# Redesigning a minibinder for phosphoglycolate phosphatase

The starting design was a 65-residue minibinder that laid two helices and an N-terminal loop against phosphoglycolate phosphatase from an uncultured Clostridium species.

Target: MKKAVIFDLDGTLIDSELFYLNLLLEFLKGKGMVLSFEEACKTVGAHNSPIWENVARAHGGSISGKALRQEYKDEFERKLRDRELDYSQMQFADVLPVLEKLRADGIRMAIASSSPHRIIRLVVEQQNWGNYFSVLVSGDDFQRSKPDPEIYRYTMKQLGTAPEETLVVEDSTYGIEAGKAAGVMVAARRDLRFGFHQEKADCLFDDMREILPKISDKYV

Starting design: MKSGYSREILEDHLQFLKRKMKQAKERIIEAIENGASPEELEDLIRQYGSLLEKAIRTIRKLQQA

The two are predicted to dock like this:
Amino acid sequence: MKKAVIFDLDGTLIDSELFYLNLLLEFLKGKGMVLSFEEACKTVGAHNSPIWENVARAHGGSISGKALRQEYKDEFERKLRDRELDYSQMQFADVLPVLEKLRADGIRMAIASSSPHRIIRLVVEQQNWGNYFSVLVSGDDFQRSKPDPEIYRYTMKQLGTAPEETLVVEDSTYGIEAGKAAGVMVAARRDLRFGFHQEKADCLFDDMREILPKISDKYV
Amino acid sequence: MKSGYSREILEDHLQFLKRKMKQAKERIIEAIENGASPEELEDLIRQYGSLLEKAIRTIRKLQQA
């Protein structure tokens, strides 16, 4: 029986990838720049996307890709500061039933996300998840991001669980790799939109209730 | 605000999903032609279904926009 579940946030607990693509494309549109939806999708899960330099160059090169990316980051930070980011419409319908069941059964739950602390707290607030997660961990606290296992190892330490007592729930290439490198069973939400490599996950699911048998035989 | 997304982004997302679903359907047909096992076909059907669920969610958001 597993004693804890660690959830990734984006693409796992909330359907946020389209939201972030919308923010990117609206930012570029406001600067008179064009990027196709398909090209924008290549930024999902990427650490060092060339998209910023490519877009800047395609539109005259008067601003560098680095400077353009920084302007986007500044605008994102302004939206966060001014509370213009609304995550309330990003629910996966299968999440809340699973959270309720795991809480009722005394399974400890954490979020381990590459997002900044303020984003994680904002999402938890807007989704009314204050009673489900005992541990919230941000990638901002670590020198290395996923696929490095450090975030999952740290989260297990905060939960007080061993790898064999823990389930990681993910969706992305790097997130799955991070969980596996931490020695943990990984269940992945299937997503074929963004070129994720999910074959290293211990199982794929289309409905999050499918993870319950991996936690305990009693859910069969 | 009902959806929180522009109509343009939702339409682009739906078109993107349609292209992915066409490719997934082609993989199913090719697998049948090549004698794929029932287990392989069931996995391909799940892959198609995953894209379809996202398309349905996008259509719902378009109806709210």

The binder's first helix rested I9, H13 and F16 on a largely hydrophobic patch around target F37, with E8 and R19 forming salt bridges to target K29 and E38. Its second helix ran along the target loop from R190 to R193, while the binder's Y5 lay against target L18, F19 and N22.

All structures and outcomes here are computed predictions, not laboratory measurements. Each step modified the incumbent, the best design so far, and was compared with it.

## Step 1: D43E and S50E

D to E at position 43 and S to E at position 50 made the modelled interaction much weaker, and the variant could not be placed reliably. Both original residues had engaged target R190, D43 through a salt bridge and S50 through a backbone hydrogen bond. A glutamate at 50 may have been unwelcome near target D191. The starting design stayed.

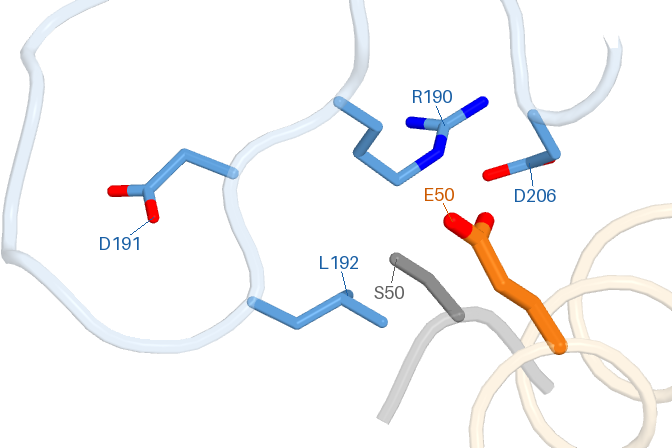
S50E near target R190, D191, L192 and D206, with the old side chain gray, the new one orange and the target's residues blue. In every panel, a dashed line is a polar contact in that particular model; the discussion ignores those that don't recur across predictions.

## Step 2: Y5F, R19Y and R57H

Predicted binding was essentially unchanged by Y to F at position 5, R to Y at 19 and R to H at 57. F5 still covered target L18 and F19, while the binder lost its salt bridges to target E38 and D15. Those bridges were perhaps dispensable, but nothing was carried forward.

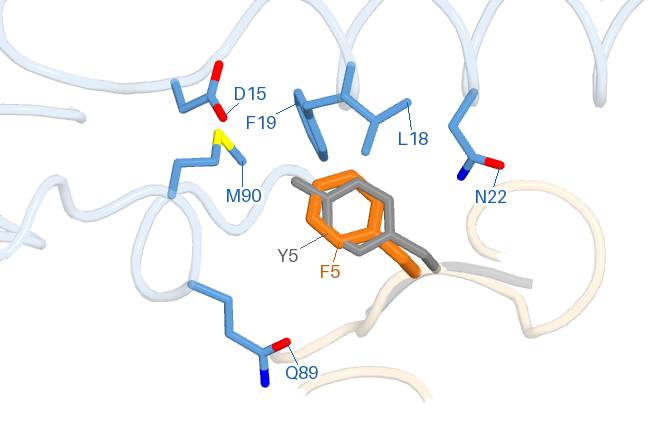
Y5F beside target L18, F19 and N22.

## Step 3: I9W, L17Q and L51K

I to W at position 9, L to Q at 17 and L to K at 51 were predicted to weaken binding sharply, leaving no dependable binding mode. I9 had fitted among target N22, L25 and F37, where tryptophan may have been too bulky. The leucines had offered nonpolar surface to target R193 and L192, a role polar replacements fill less well.

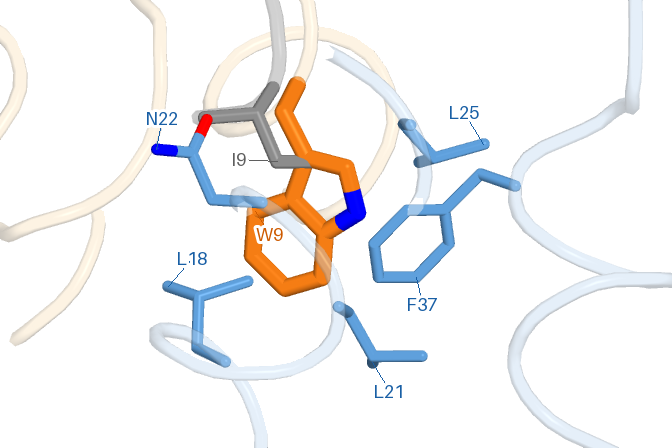
I9W among target N22, L25 and F37, with the variant overlaid on the earlier design's pose.

## Step 4: L10V and L17Y

With L to V at position 10 and L to Y at 17, the modelled interaction became far weaker and the binder's placement uncertain. L10 had only grazed target L18, whereas L17 had leaned on target R193. This second setback involving position 17 suggested a preference for leucine, although valine's poorer helix-forming tendency could also have contributed.

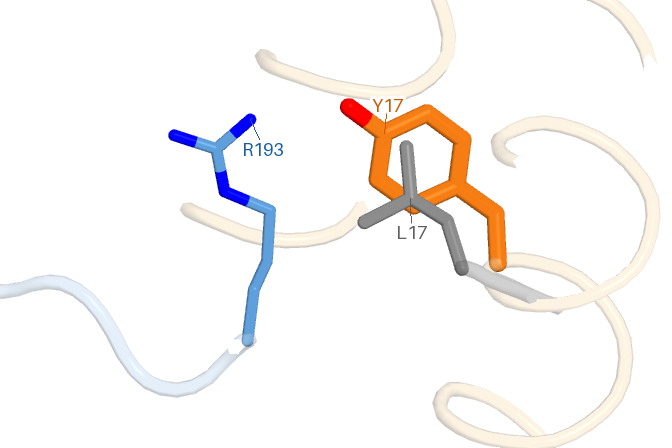
L17Y next to target R193, with the variant superposed on the earlier design's pose.

## Step 5: I9M and F16L

I to M at position 9 and F to L at 16 greatly weakened predicted binding, and no trustworthy complex emerged. Both original residues had touched target F37, and F16 had also reached target E38, C41 and R193. The replacements remained hydrophobic, so shape presumably mattered too.

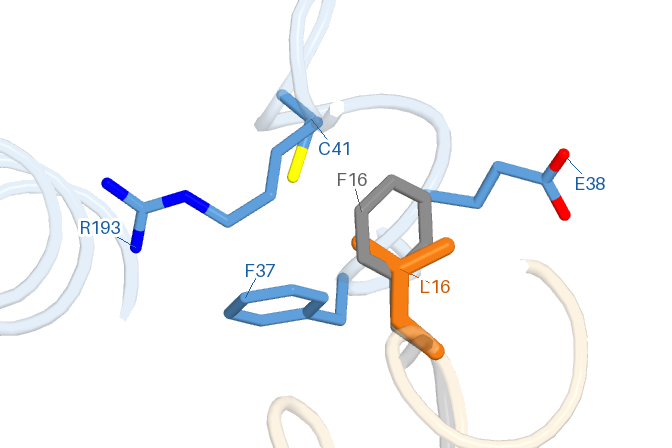
F16L near target F37, E38, C41 and R193, with the variant placed in the earlier design's pose.

## Step 6: H13F and F16M

The pairing of H to F at position 13 with F to M at 16 weakened the modelled interaction. F13 stayed against target L18 and F37 but could not reproduce histidine's hydrogen bond to target R193. M16 no longer reached target E38 or C41, and the binder's R57 lost its bridge to target D15. Any of these losses could have counted.

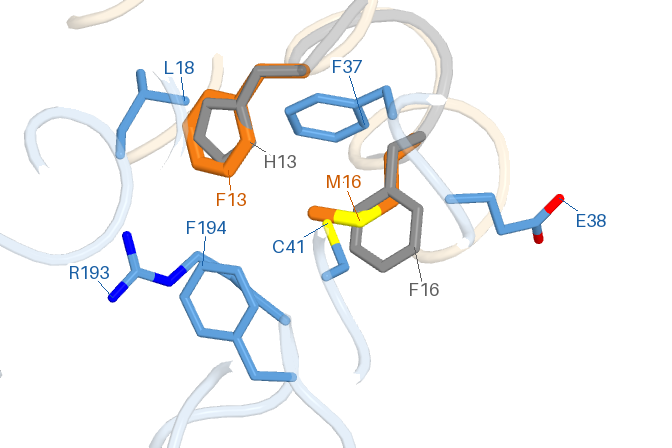
H13F and F16M among target L18, F37, E38, C41 and R193.

## Step 7: G4I and R19A

G to I at position 4 and R to A at 19 were predicted to strengthen binding substantially. Glycine had merely brushed target N22. Isoleucine nestled against target F19, D86, Q89 and M90, with backbone hydrogen bonds to target N22 and Q89, and the binder's S6 also bonded to N22.

A19 gave up the bridge to target E38, so a better-anchored loop was the likelier explanation, though the substitutions were not tested separately. Both entered the new incumbent.

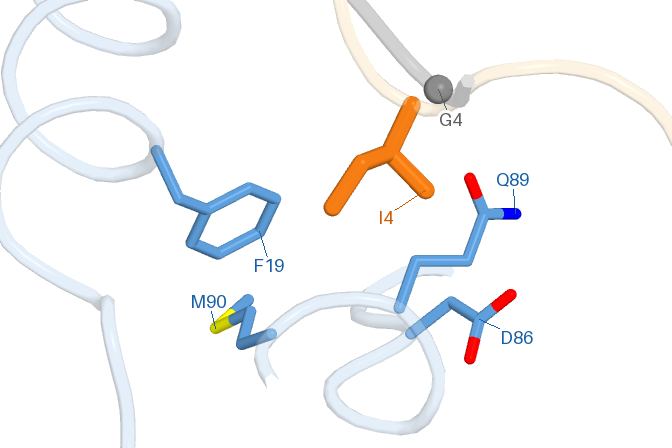
G4I against target F19, D86, Q89 and M90.

## Step 8: Y5L and I9L

Y to L at position 5 and I to L at 9 made the modelled interaction weaker. L5 retained target L18 and F19 and added N22, while L9 extended its reach to target L18 and L21. The contacts did not explain the decline, and the incumbent stood.

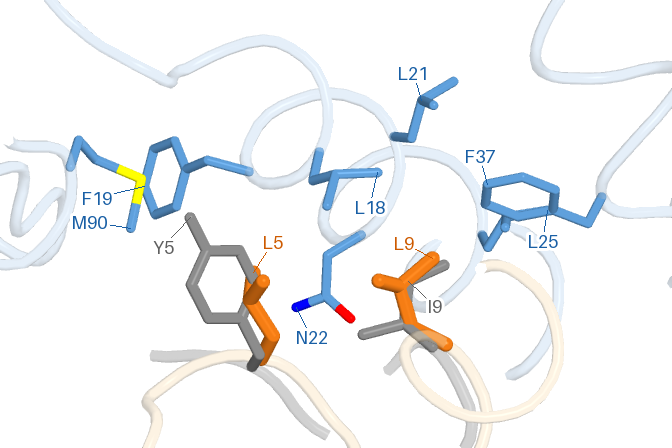
Y5L and I9L along target L18, F19, L21, N22 and F37.

## Step 9: K54E and R57N

Predicted binding fell steeply with K to E at position 54 and R to N at 57, and the binder had no reliable orientation. K54 had lain against target R193 despite their like charges, and R57 had paired with target D15. Removing both positive charges and adding a negative one probably suited target D15 and D191 poorly.

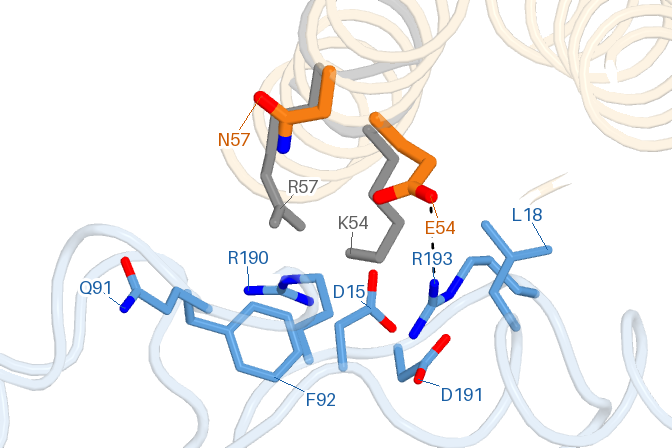
K54E and R57N near target D15, F92, D191 and R193.

## Step 10: K20D and Q47E

K to D at position 20 and Q to E at 47 left the modelled interaction much weaker. Position 20 remained marginal to the interface and E47 still touched target L192, but the binder's D43 lost its salt bridge to target R190. The added negative charge may have disturbed that pairing.

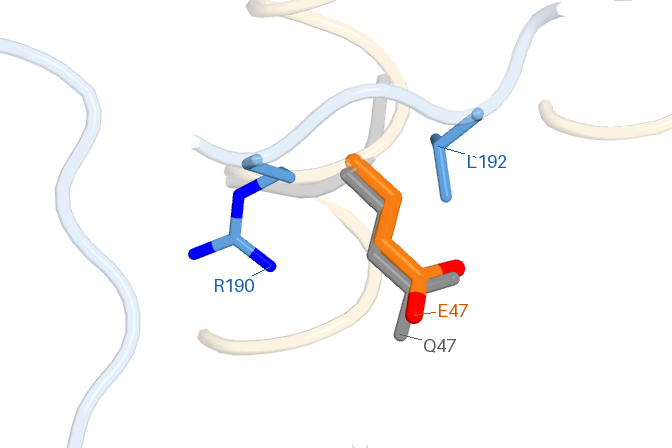
Q47E beside target R190 and L192.

## Step 11: I9L, F16W and Q47L

Together, I to L at position 9, F to W at 16 and Q to L at 47 were predicted to weaken binding severely, with no credible docking arrangement. L9 had been compatible with docking in step 8. Suspicion therefore fell more on tryptophan crowding the site by target F37 and C41, or on the loss of glutamine beside target L192.

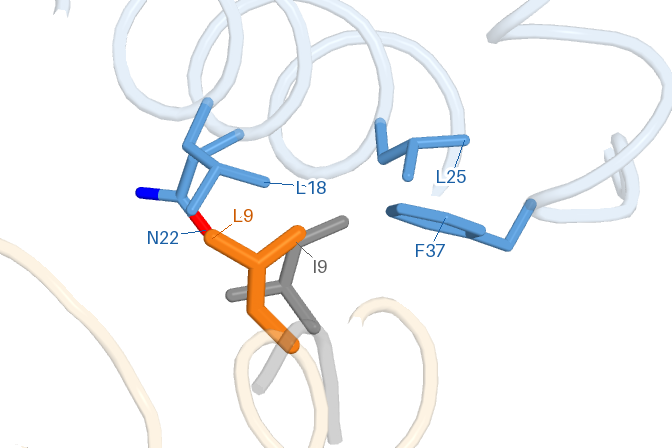
I9L near target L18, N22, L25 and F37.

## Step 12: I4Y and I9L

The modelled interaction weakened after I to Y at position 4 and I to L at 9. Y4 hydrogen-bonded to target D86 but lost contact with target F19 and M90, and the binder's loop lost its backbone bonds to target Q89. Tyrosine seemed a poorer anchor, although L9, which still met target N22 and F37, may have shared responsibility.

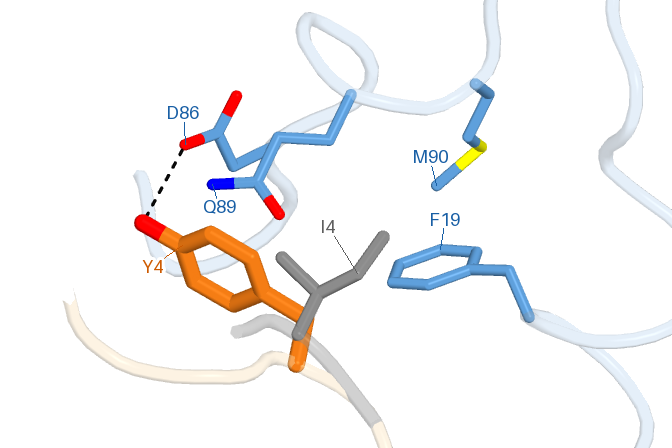
I4Y beside target F19, D86, Q89 and M90.

## Step 13: S6Q and H13Y

S to Q at position 6 and H to Y at 13 produced a large drop in predicted binding. Y13 preserved histidine's partners, including the hydrogen bond to target R193, and Q6 bonded to target N22 through its backbone. However, the binder's I4 lost its touch on target M90 and its backbone bond to target Q89. The larger side chains may have nudged that anchor out of place.

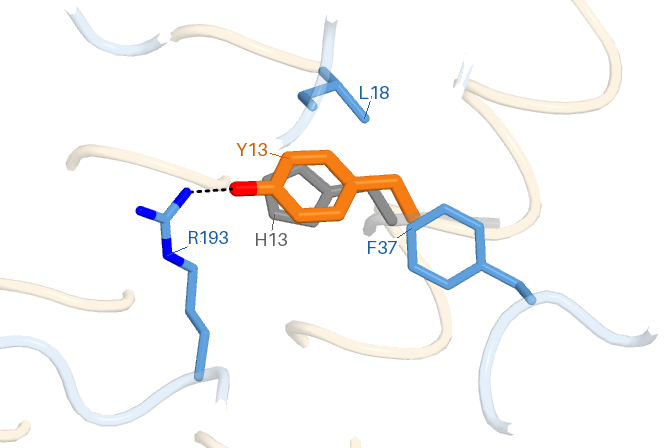
H13Y among target L18, F37 and R193.

## Step 14: K20G and S50W

K to G at position 20 and S to W at 50 left the modelled interaction about level. W50 spread across target R190 through R193, much farther than serine, and the binder's K54 replaced R57 as the partner of target D15. Glycine, which tends to destabilize helices, may have offset a benefit. Neither substitution was kept from this step.

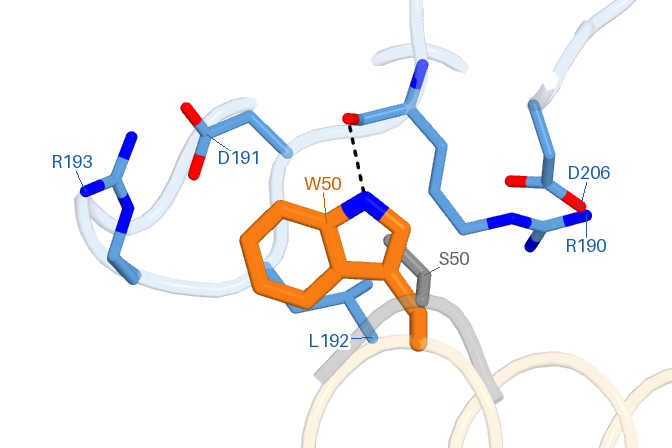
S50W along target R190, D191, L192 and R193.

## Step 15: I4G, E8R and K54Q

I to G at position 4, E to R at 8 and K to Q at 54 were predicted to weaken binding greatly. Glycine vacated the site by target F19 and M90, and R8 forfeited the salt bridge to target K29. Q54 gained a hydrogen bond to target R193, apparently too little to compensate. The result fitted an anchoring role for I4 without isolating it.

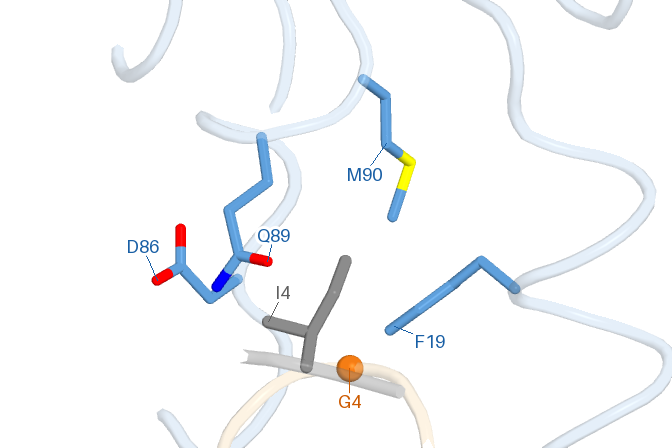
I4G by target F19, D86, Q89 and M90.

## Step 16: Y5L and R57H

Y to L at position 5 and R to H at 57 yielded a weaker modelled interaction. H57 lost the bridge to target D15, and although L5 still touched target L18 and F19, the neighboring I4 lost its backbone bond to target Q89. Since H57 had been tolerated alongside F5 in step 2, the missing aromatic ring was a plausible cause.

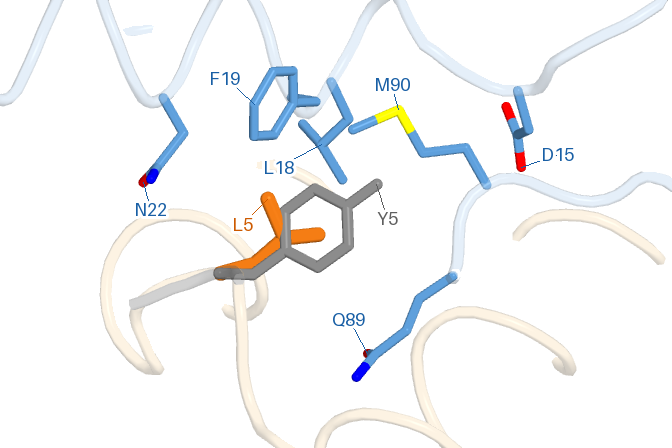
Y5L against target L18, F19 and N22.

## Step 17: M1K, F16H and S50W

M to K at position 1, F to H at 16 and S to W at 50 made the modelled interaction stronger. K1 turned a glancing contact with target Q89 into a salt bridge with target D86. H16 kept a ring against target F37 while adding hydrogen bonds to target E38 and the backbone of R193.

W50 again covered target R190 through R193, and K54 again took over target D15 from R57. No single substitution could be credited, and all three were kept.

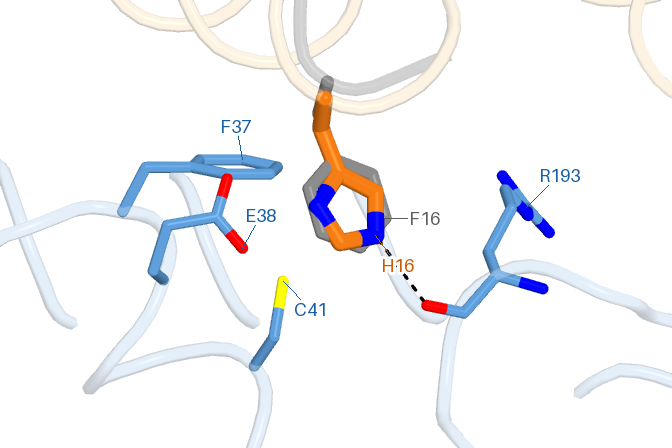
F16H among target F37, E38, C41 and R193.

## The resulting design

The best design overall came from step 17 and carried M1K, G4I, F16H, R19A and S50W. Its interface was modelled with confidence, and its predicted binding was far stronger than the starting design's.

Final design: KKSIYSREILEDHLQHLKAKMKQAKERIIEAIENGASPEELEDLIRQYGWLLEKAIRTIRKLQQA

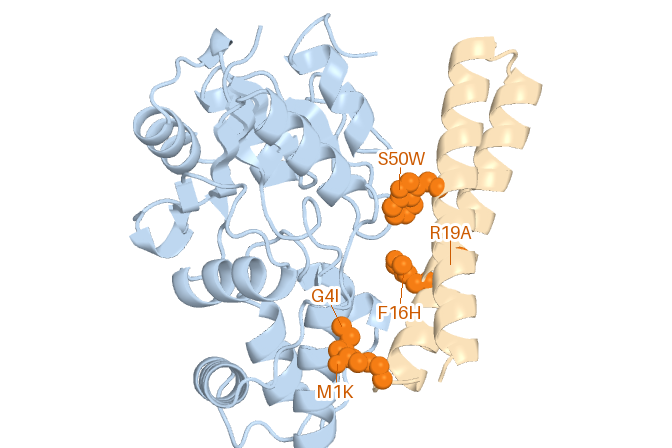
The whole final complex, with the target pale blue, the binder pale orange and side chains that differ from the start as orange spheres.

## What this target wants

Because substitutions came in groups, these preferences are inferences. In the binder's N-terminal loop, the predictions favored isoleucine at 4 against target F19 and M90, an aromatic ring at 5, serine at 6 and possibly lysine at 1 facing target D86.

On the first helix, they favored isoleucine at 9, histidine at 13 and a modestly sized ring at 16 around target F37, ideally one able to hydrogen-bond to target E38. Leucine at 17 and glutamate at 8, opposite target K29, looked worth keeping, while arginine at 19 was expendable.

On the second helix, they favored aspartate at 43 for target R190, glutamine at 47 and leucine at 51 beside target L192, and a positive charge at 54 or 57 for target D15. Tryptophan suited position 50, given favorable companions.

The predictions argued against adding acidic residues along the target's R190 to R193 loop, replacing I9, enlarging the rings at 13 or 16, or loosening the N-terminal loop's hold on target Q89 and M90.